# A nanobody against ribonuclease Sa

## The starting interface

The starting design was a 123-residue nanobody directed at guanyl-specific ribonuclease Sa, a bacterial RNA-cleaving enzyme. All structures and binding effects described here were predicted by computer, and none was measured.

Target sequence: MSLSSLPVEAQTAQRLIHAGGPFPYSKDGIVFGNRERLLPRHPRGYYREYTVQTPGSRDRGARRIVCGGQQATAPEACYYTDDHYASFRLIAQ

Starting nanobody: QVQLVETGGGLVQAGGSLRLSCAASGSTSGITAMGWFRQAPGKEREFVATIKWRDGTTYYADSVKGRFTISRDNGKNMVYLQMHSLKPEDTAIYYCAARARLRNSDDDYENYWGQGTQVTVSS

This is the structural model for those sequences.
């Protein structure tokens, strides 16, 4: 799934991920556990999660980007979810 | 703990220019990025610009690209936002933000926020 086909809020979040923040939500950048193993298996700490704003929502909504890699600002791969981690689509550059 | 103090807000006519400054103090050695966000009445806080602290790489929201410039002075722990071609829709409280590595942690970070400075652009 190409980055340009995602909502503009996801494109903004991807830009902030590469910038290294600061992020708008307190939980942005925390470790994502991948407990349901929907993403490729890696040691704890490899994945971090970020909120993608849902316009008009009073809460964080269900949209997220999860990126994995050794360096948070240079991730090896990023995945988009709009259903609160129930499914993921790889973000193509 | 990082403390952020914004200055330079005010009233300006459309098409005008304004320069915001943000001074960081406290435990600043862990800062990895600084930036600006803004919040208009009745709207959510939105990203404006950020700068990577180590290498100076800049990132902008599409709505301000070409009009706003973020810069930094690492020696003074300052970040700046130079605003040109201001529009009424730029009216908002502008918040300085910093992201810093927590002391005694390899991978834990915290975001810090200033109290904000009002920018009002009149037509």
């Amino acid at each position: 799934m190409s980055l340009s086909s995602l909502p503009v809020e996801a494109q903004t979040a991807q830009r902030l991920i590469h910038a290294g923040g600061p992020f708008p939500y307190s939980k942005d950048g925390i470790v994502f556990g991948n407990r349901e193993r929907l993403l490729p298996r890696h040691p704890r700490g490899y994945y971090r999660e970020y909120t993608v704003q849902t316009p008009g929502s009073r809460d964080r909504g269900a949209r997220r980007i999860v990126c994995g890699g050794q360096q948070a600002t240079a991730p090896e791969a990023c995945y988009y979810t709009d259903d609160h981690y129930a499914s993921f689509r790889l973000i193509a550059q | 703990q990082v403390q952020l103090v914004e200055t330079g807000g005010g009233l300006v006519q459309a098409g005008g220019s304004l320069r915001l400054s943000c001074a960081a103090s406290g435990s600043t050695s862990g800062i990895t990025a600084m930036g600006w966000f803004r919040q208009a009445p009745g709207k959510e806080r939105e990203f404006v610009a950020t700068i990577k602290w180590r290498d100076g790489t800049t990132y902008y929201a599409d709505s301000v690209k070409g009009r706003f410039t973020i810069s930094r002075d690492n020696g003074k722990n300052m970040v700046y936002l130079q605003m040109h071609s201001l529009k009424p829709e730029d009216t908002a409280i502008y918040y300085c933000a910093a992201r810093a590595r927590l002391r005694n942690s390899d991978d834990d970070y915290e975001n810090y926020w200033g109290q904000g400075t009002q920018v009002t652009v009149s037509s």

Residues are numbered sequentially along each chain, without an antibody scheme.

The nanobody lay across a target helix and the loop following it. On the helix, framework F47 packed against target T12 and L16, and framework D62 formed a salt bridge with target R15. From CDR2, K52 and Y59 both hydrogen-bonded to the backbone of target H18.

The target's P22–F23–P24 loop rested against framework F37 and W113 and CDR3 residues A97, R99 and N111. At the edge, binder R45 bonded through backbone to target Q53, and binder D107 paired with target R48.

Each variant was built on the reference, meaning the best design up to that point, and compared with it. All substitutions were in the binder.

## CDR3 and the proline loop

D106P+N111Y changed two CDR3 residues: D106 had no steady target contact, while N111 hydrogen-bonded to the backbone of target F23. The result was a large predicted loss, with no reliable placement on the target. Tyrosine may have been too long for that bond, or proline may have distorted CDR3.

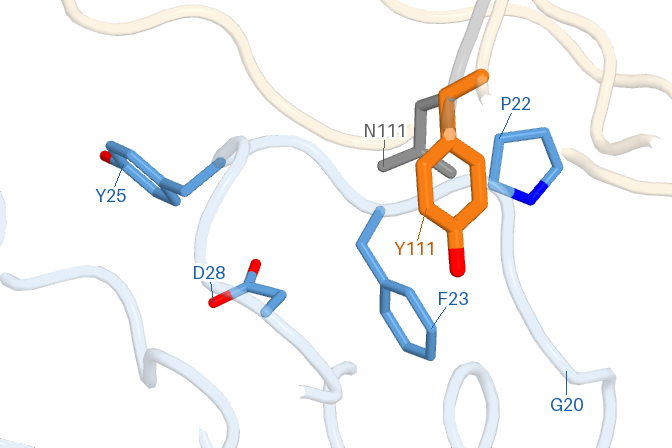
N111Y near target P22, F23 and Y25, with the old side chain gray, the new one orange and target residues blue. Only one of the repeated predictions is pictured each time, with dashes for its possible hydrogen bonds; the text counts only contacts that most of the models share.

M34F+A97Y put aromatic rings at CDR1 M34, which grazed target P22, and CDR3 A97, which packed against it. This variant was far less likely to bind, by the model, and found no convincing pose. Rings often stack well on proline, but an alanine already touching it probably left little room.

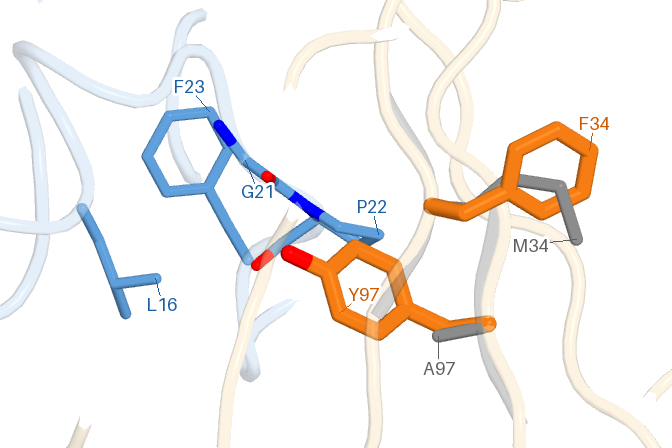
A97Y and M34F overlaid on the reference pose, near target L16, G21, P22 and F23.

## CDR2 and the end of the helix

In K52R+Y109A, the original K52 bonded to the target H18 backbone and packed on A19 and T73, whereas CDR3 Y109 made no lasting contact. The pair gave a predicted gain and became the reference.

R52 kept the H18 bond and A19 packing, A109 stayed clear of the target, and binder N111 gained packing on target P22. However, binder Y59 lost its bond to H18, and D107 its backbone bond to target R48. Arginine can donate several hydrogen bonds, which may suit the exposed carbonyls at a helix end, but neither substitution could be credited alone.

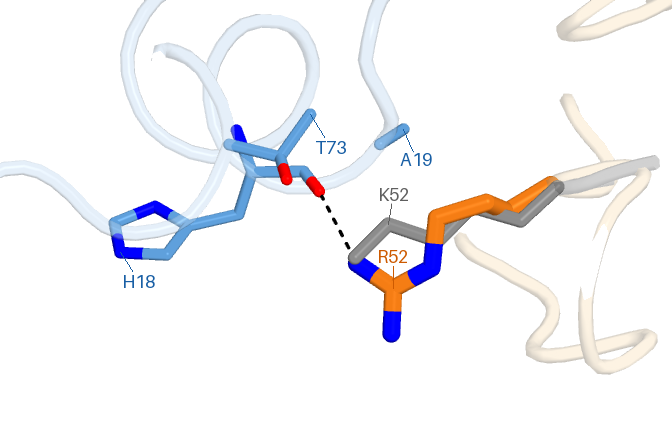
K52R beside target H18, A19 and T73.

R52K+N111S restored lysine at the H18 contact and shortened N111, which packed on target P22 and F23 and bonded to the F23 backbone. The model rated binding less likely. K52 matched the arginine's contacts, while S111 only brushed the loop and lost the bond, suggesting that serine was too short.

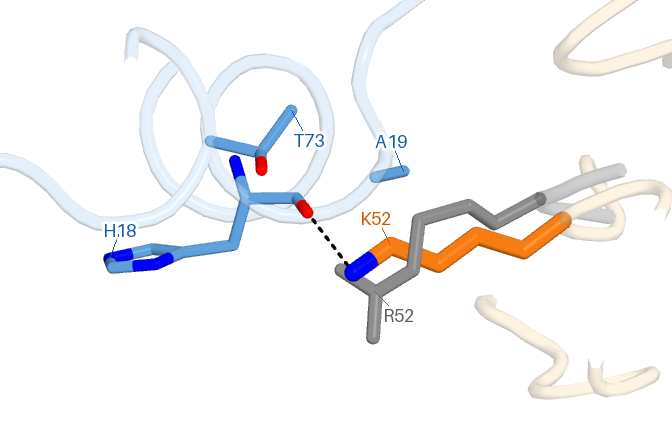
R52K beside target H18, A19 and T73.

T50V+R52M altered both T50, which packed on target L16 and bonded to the G21 backbone, and R52, with its bond to H18. A large predicted loss followed, and the complex could not be placed with confidence. Valine and methionine roughly preserve shape but have no side-chain hydrogen-bond donor, a plausible handicap against exposed backbone.

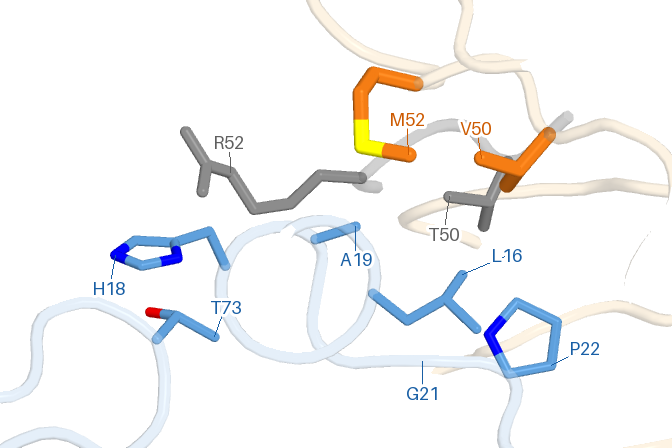
T50V and R52M near target L16, H18, A19, G21, P22 and T73.

## The helix face and CDR1

Y59I+A98I replaced Y59, which lay across target R15, H18 and A19, and CDR3 A98, which skimmed target P22. The variant was less likely to bind, by the model.

I59 kept R15 and A19 but missed H18, and I98 added no real packing. Binder Y60 also lost its backbone bond to R15. New contacts from binder F37 to target F23 and binder E44 to target Y25 did not compensate. Isoleucine probably covered the helix less well than tyrosine's long, flat side chain.

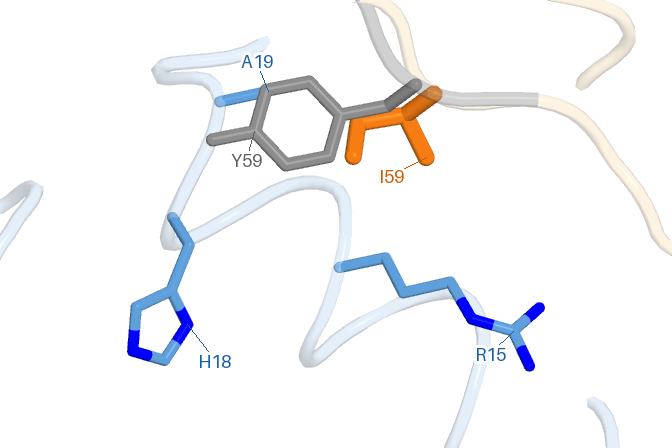
Y59I against target R15, H18 and A19.

A33Y+Y59W enlarged CDR1 A33, which lightly touched target A19 through P22, along with the helix-covering Y59. This came out as a predicted loss.

Y33 packed along that whole stretch, but W59 retained only A19. Binder R52 lost its H18 bond and F47 its contact with target T12. Binder R99 gained a bond to the target D28 backbone but approached the like-charged target R48. The added bulk seemed to shift the nanobody, trading its hold on the helix for loop contact.

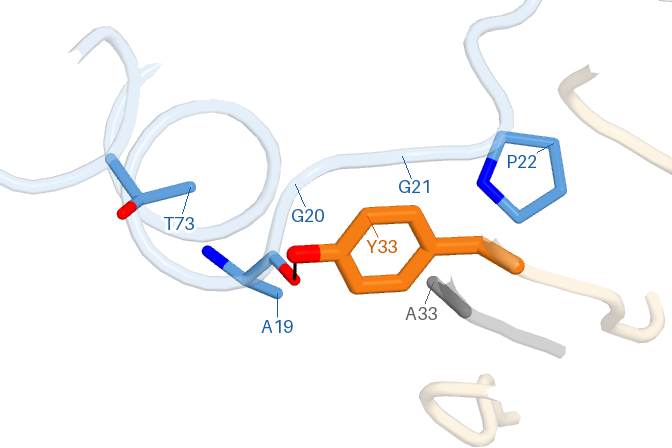
A33Y near target A19, G20, G21, P22 and T73.

## The CDR3 base and the periphery

E110K+N111D reversed the charge of E110, which had no steady target contact, and made N111, the partner of target P22 and F23, acidic. By the model, binding became more likely, and this variant took over as the reference.

K110 stayed off the target, D111 packed on P22 without the F23 bond, and binder E44 gained packing on target Q53. Aspartate preserves asparagine's size, which may have helped it fit, but the contacts did not clearly explain the gain.

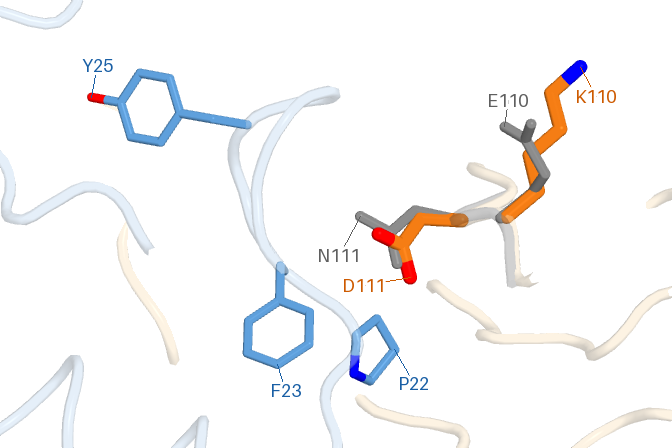
N111D and E110K near target P22, F23 and Y25.

G30R+D55S changed a CDR1 and a CDR2 residue, neither in steady contact with the target. It brought a predicted gain and was carried forward as the reference.

Neither new residue engaged the target. Instead, binder R52 gained a hydrogen bond and packing with target T73, as binder R54 lost its bond to that threonine. Binder T50 gained packing on target P22 but lost its G21 bond, and E44 lost a bond to target Q53. Any benefit was probably indirect, perhaps through loop shape or added positive charge.

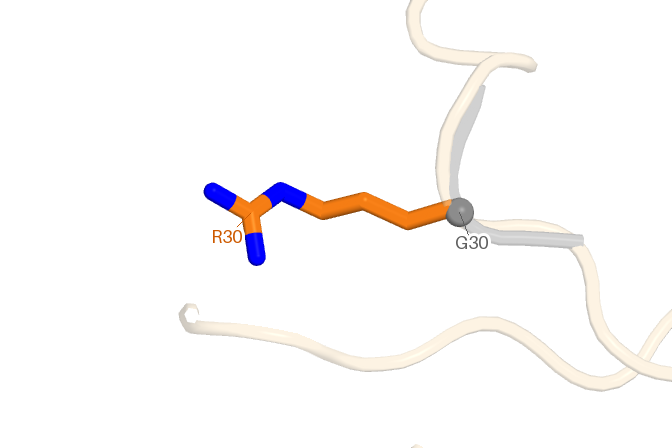
G30R, with no target residue close enough to be drawn.

## Around target H18 to F23

M34W+R99F introduced rings at M34, on the fringe of target P22, and R99, which packed on P22 and F23. The predicted loss was large, with no dependable pose. Position 34 usually points into the nanobody core, where tryptophan could disturb the fold, and phenylalanine lacks arginine's flexibility and charge.

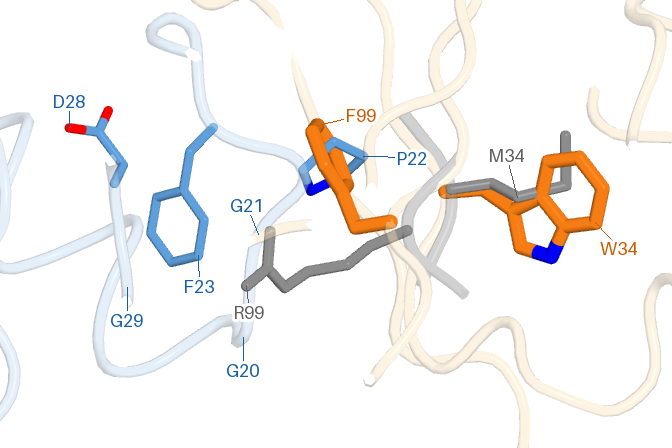
R99F and M34W overlaid on the reference pose, near target G20 to F23, D28 and G29.

A33W+R52L acted on A33, lightly touching target A19 through P22, and R52, now bonded to both H18 and T73. The model judged binding far less likely and settled on no placement. Leucine could make neither bond, and tryptophan may have crowded the loop.

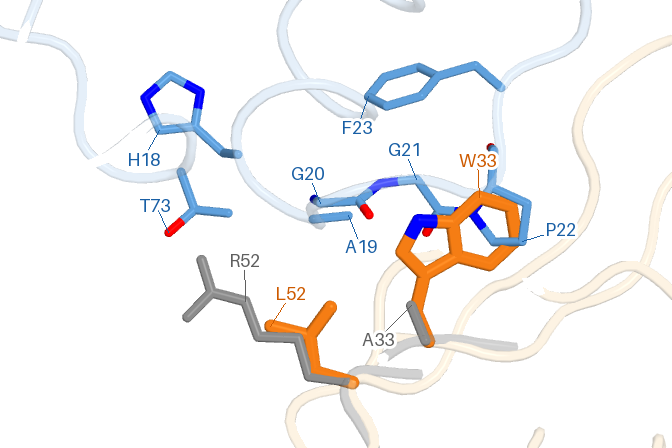
R52L and A33W overlaid on the reference pose, near target H18 to F23 and T73.

R52Y+A98P exchanged the same bridging arginine and A98, which just reached target P22. It produced a large predicted loss and no trustworthy complex. A single tyrosine hydroxyl might not serve both H18 and T73, and proline could have disrupted the strand entering CDR3.

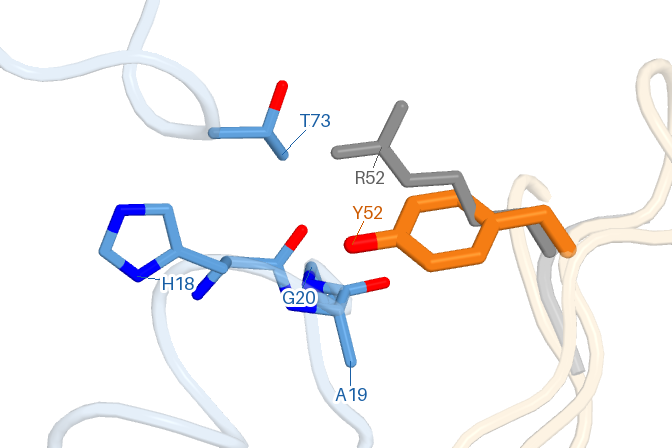
R52Y overlaid on the reference pose, near target H18, A19, G20 and T73.

A33W+R99Y placed aromatics at A33, beside target A19 through P22, and R99, against P22 and F23. Binding was much less likely, by the model, and the pose was unresolved. Since R52 was retained, crowding around the loop offered a likely explanation, although either ring could have caused it.

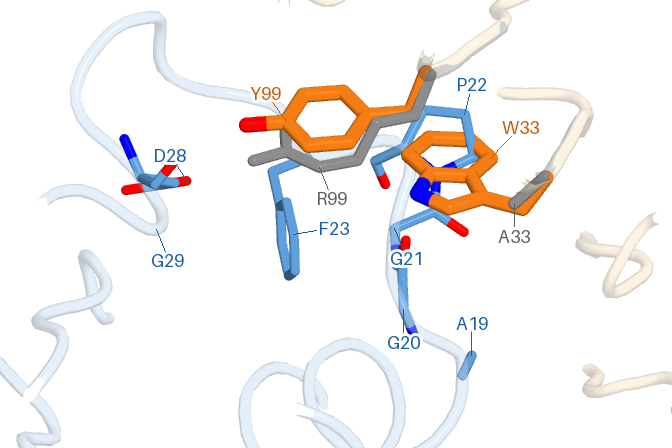
R99Y and A33W overlaid on the reference pose, near target A19 to F23, D28 and G29.

G35D+R52K added an acid at CDR1 G35, marginally touching target P22, and swapped the arginine linking H18 and T73 for lysine. The outcome was a large predicted loss without a credible pose. Lysine had supported a pose in earlier designs, so suspicion fell mainly on burying a charge beside the proline.

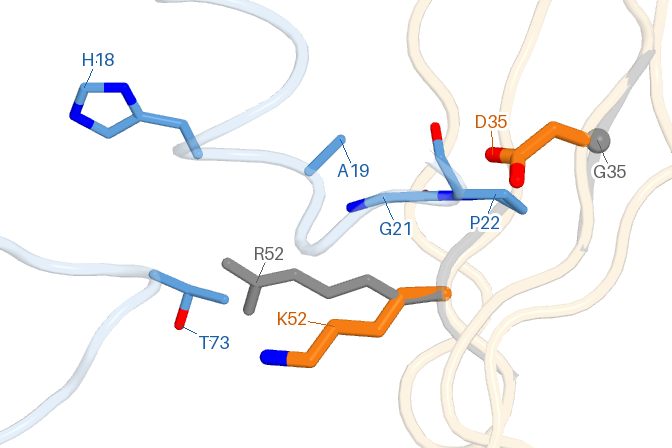
R52K and G35D overlaid on the reference pose, near target H18, A19, G21, P22 and T73.

T50E+R52W replaced T50, packed on target P22, and R52, bonded to H18 and T73. The model found this pair far less likely to bind and could not position it reliably. Glutamate probably met a poorly hydrated, nonpolar site, while rigid tryptophan was unlikely to reproduce arginine's bonds.

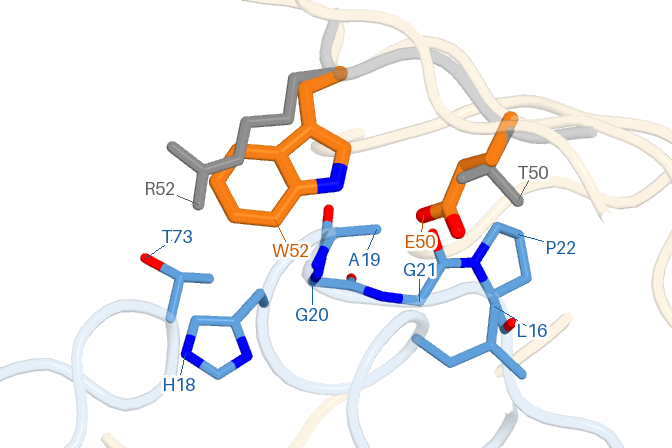
T50E and R52W overlaid on the reference pose, near target L16, H18 to P22 and T73.

## The helix–loop junction

A33G+Y59H shrank A33, which grazed target A19 through P22, and Y59, which covered R15, H18 and A19 and had regained its H18 bond. A predicted loss resulted.

G33 merely brushed P22, and H59 packed only on A19. Binder R52 lost both hydrogen bonds, and T50 its packing on P22. The smaller residues may have left CDR2 poorly supported against the helix.

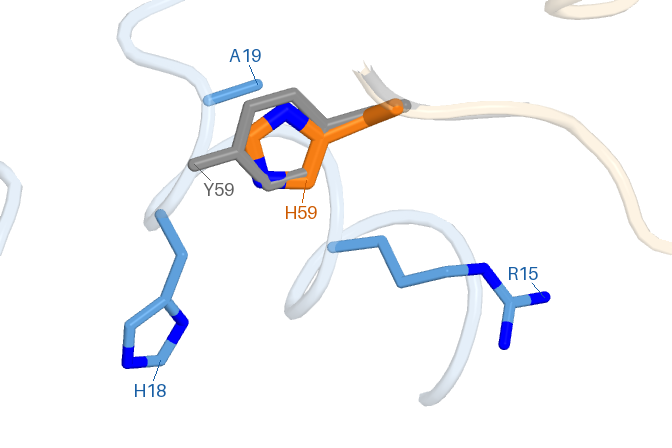
Y59H against target R15, H18 and A19.

## The resulting design

The best design carried G30R+K52R+D55S+Y109A+E110K+N111D. By the model, it was far more likely to bind than the start, though its interface was predicted with only moderate confidence. In that structure, D111 both packed on target P22 and bonded to the F23 backbone.

Final nanobody: QVQLVETGGGLVQAGGSLRLSCAASGSTSRITAMGWFRQAPGKEREFVATIRWRSGTTYYADSVKGRFTISRDNGKNMVYLQMHSLKPEDTAIYYCAARARLRNSDDDAKDYWGQGTQVTVSS

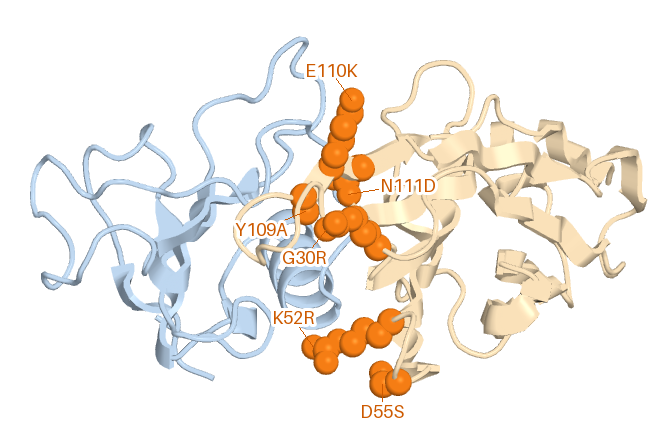
The final complex, with the target pale blue, the binder pale orange and side chains that differ from the start as orange spheres.

## What the target wants

On the helix, the predictions favored a long hydrogen-bond donor at binder position 52, with arginine linking the target H18 backbone to T73. They also favored tyrosine at 59, since isoleucine, tryptophan and histidine each covered less of target R15, H18 and A19. Binder F47 on target T12 and L16, and D62 opposite target R15, remained in place but were never varied.

Around target P22–P24, the predictions favored a close fit: the unvaried F37, compact residues at 33, 35, 50, 97 and 98, flexible arginine at 99, and aspartate or asparagine at 111.

They disfavored variants with large rings at 33, 34, 97 or 99, acids at 35 or 50, prolines at 98 or 106, or hydrophobic residues at 52. Because substitutions always came in pairs, these preferences remain inferences. The predicted gains came from conservative changes at the interface and from changes outside it, with the space around target P22 left uncrowded.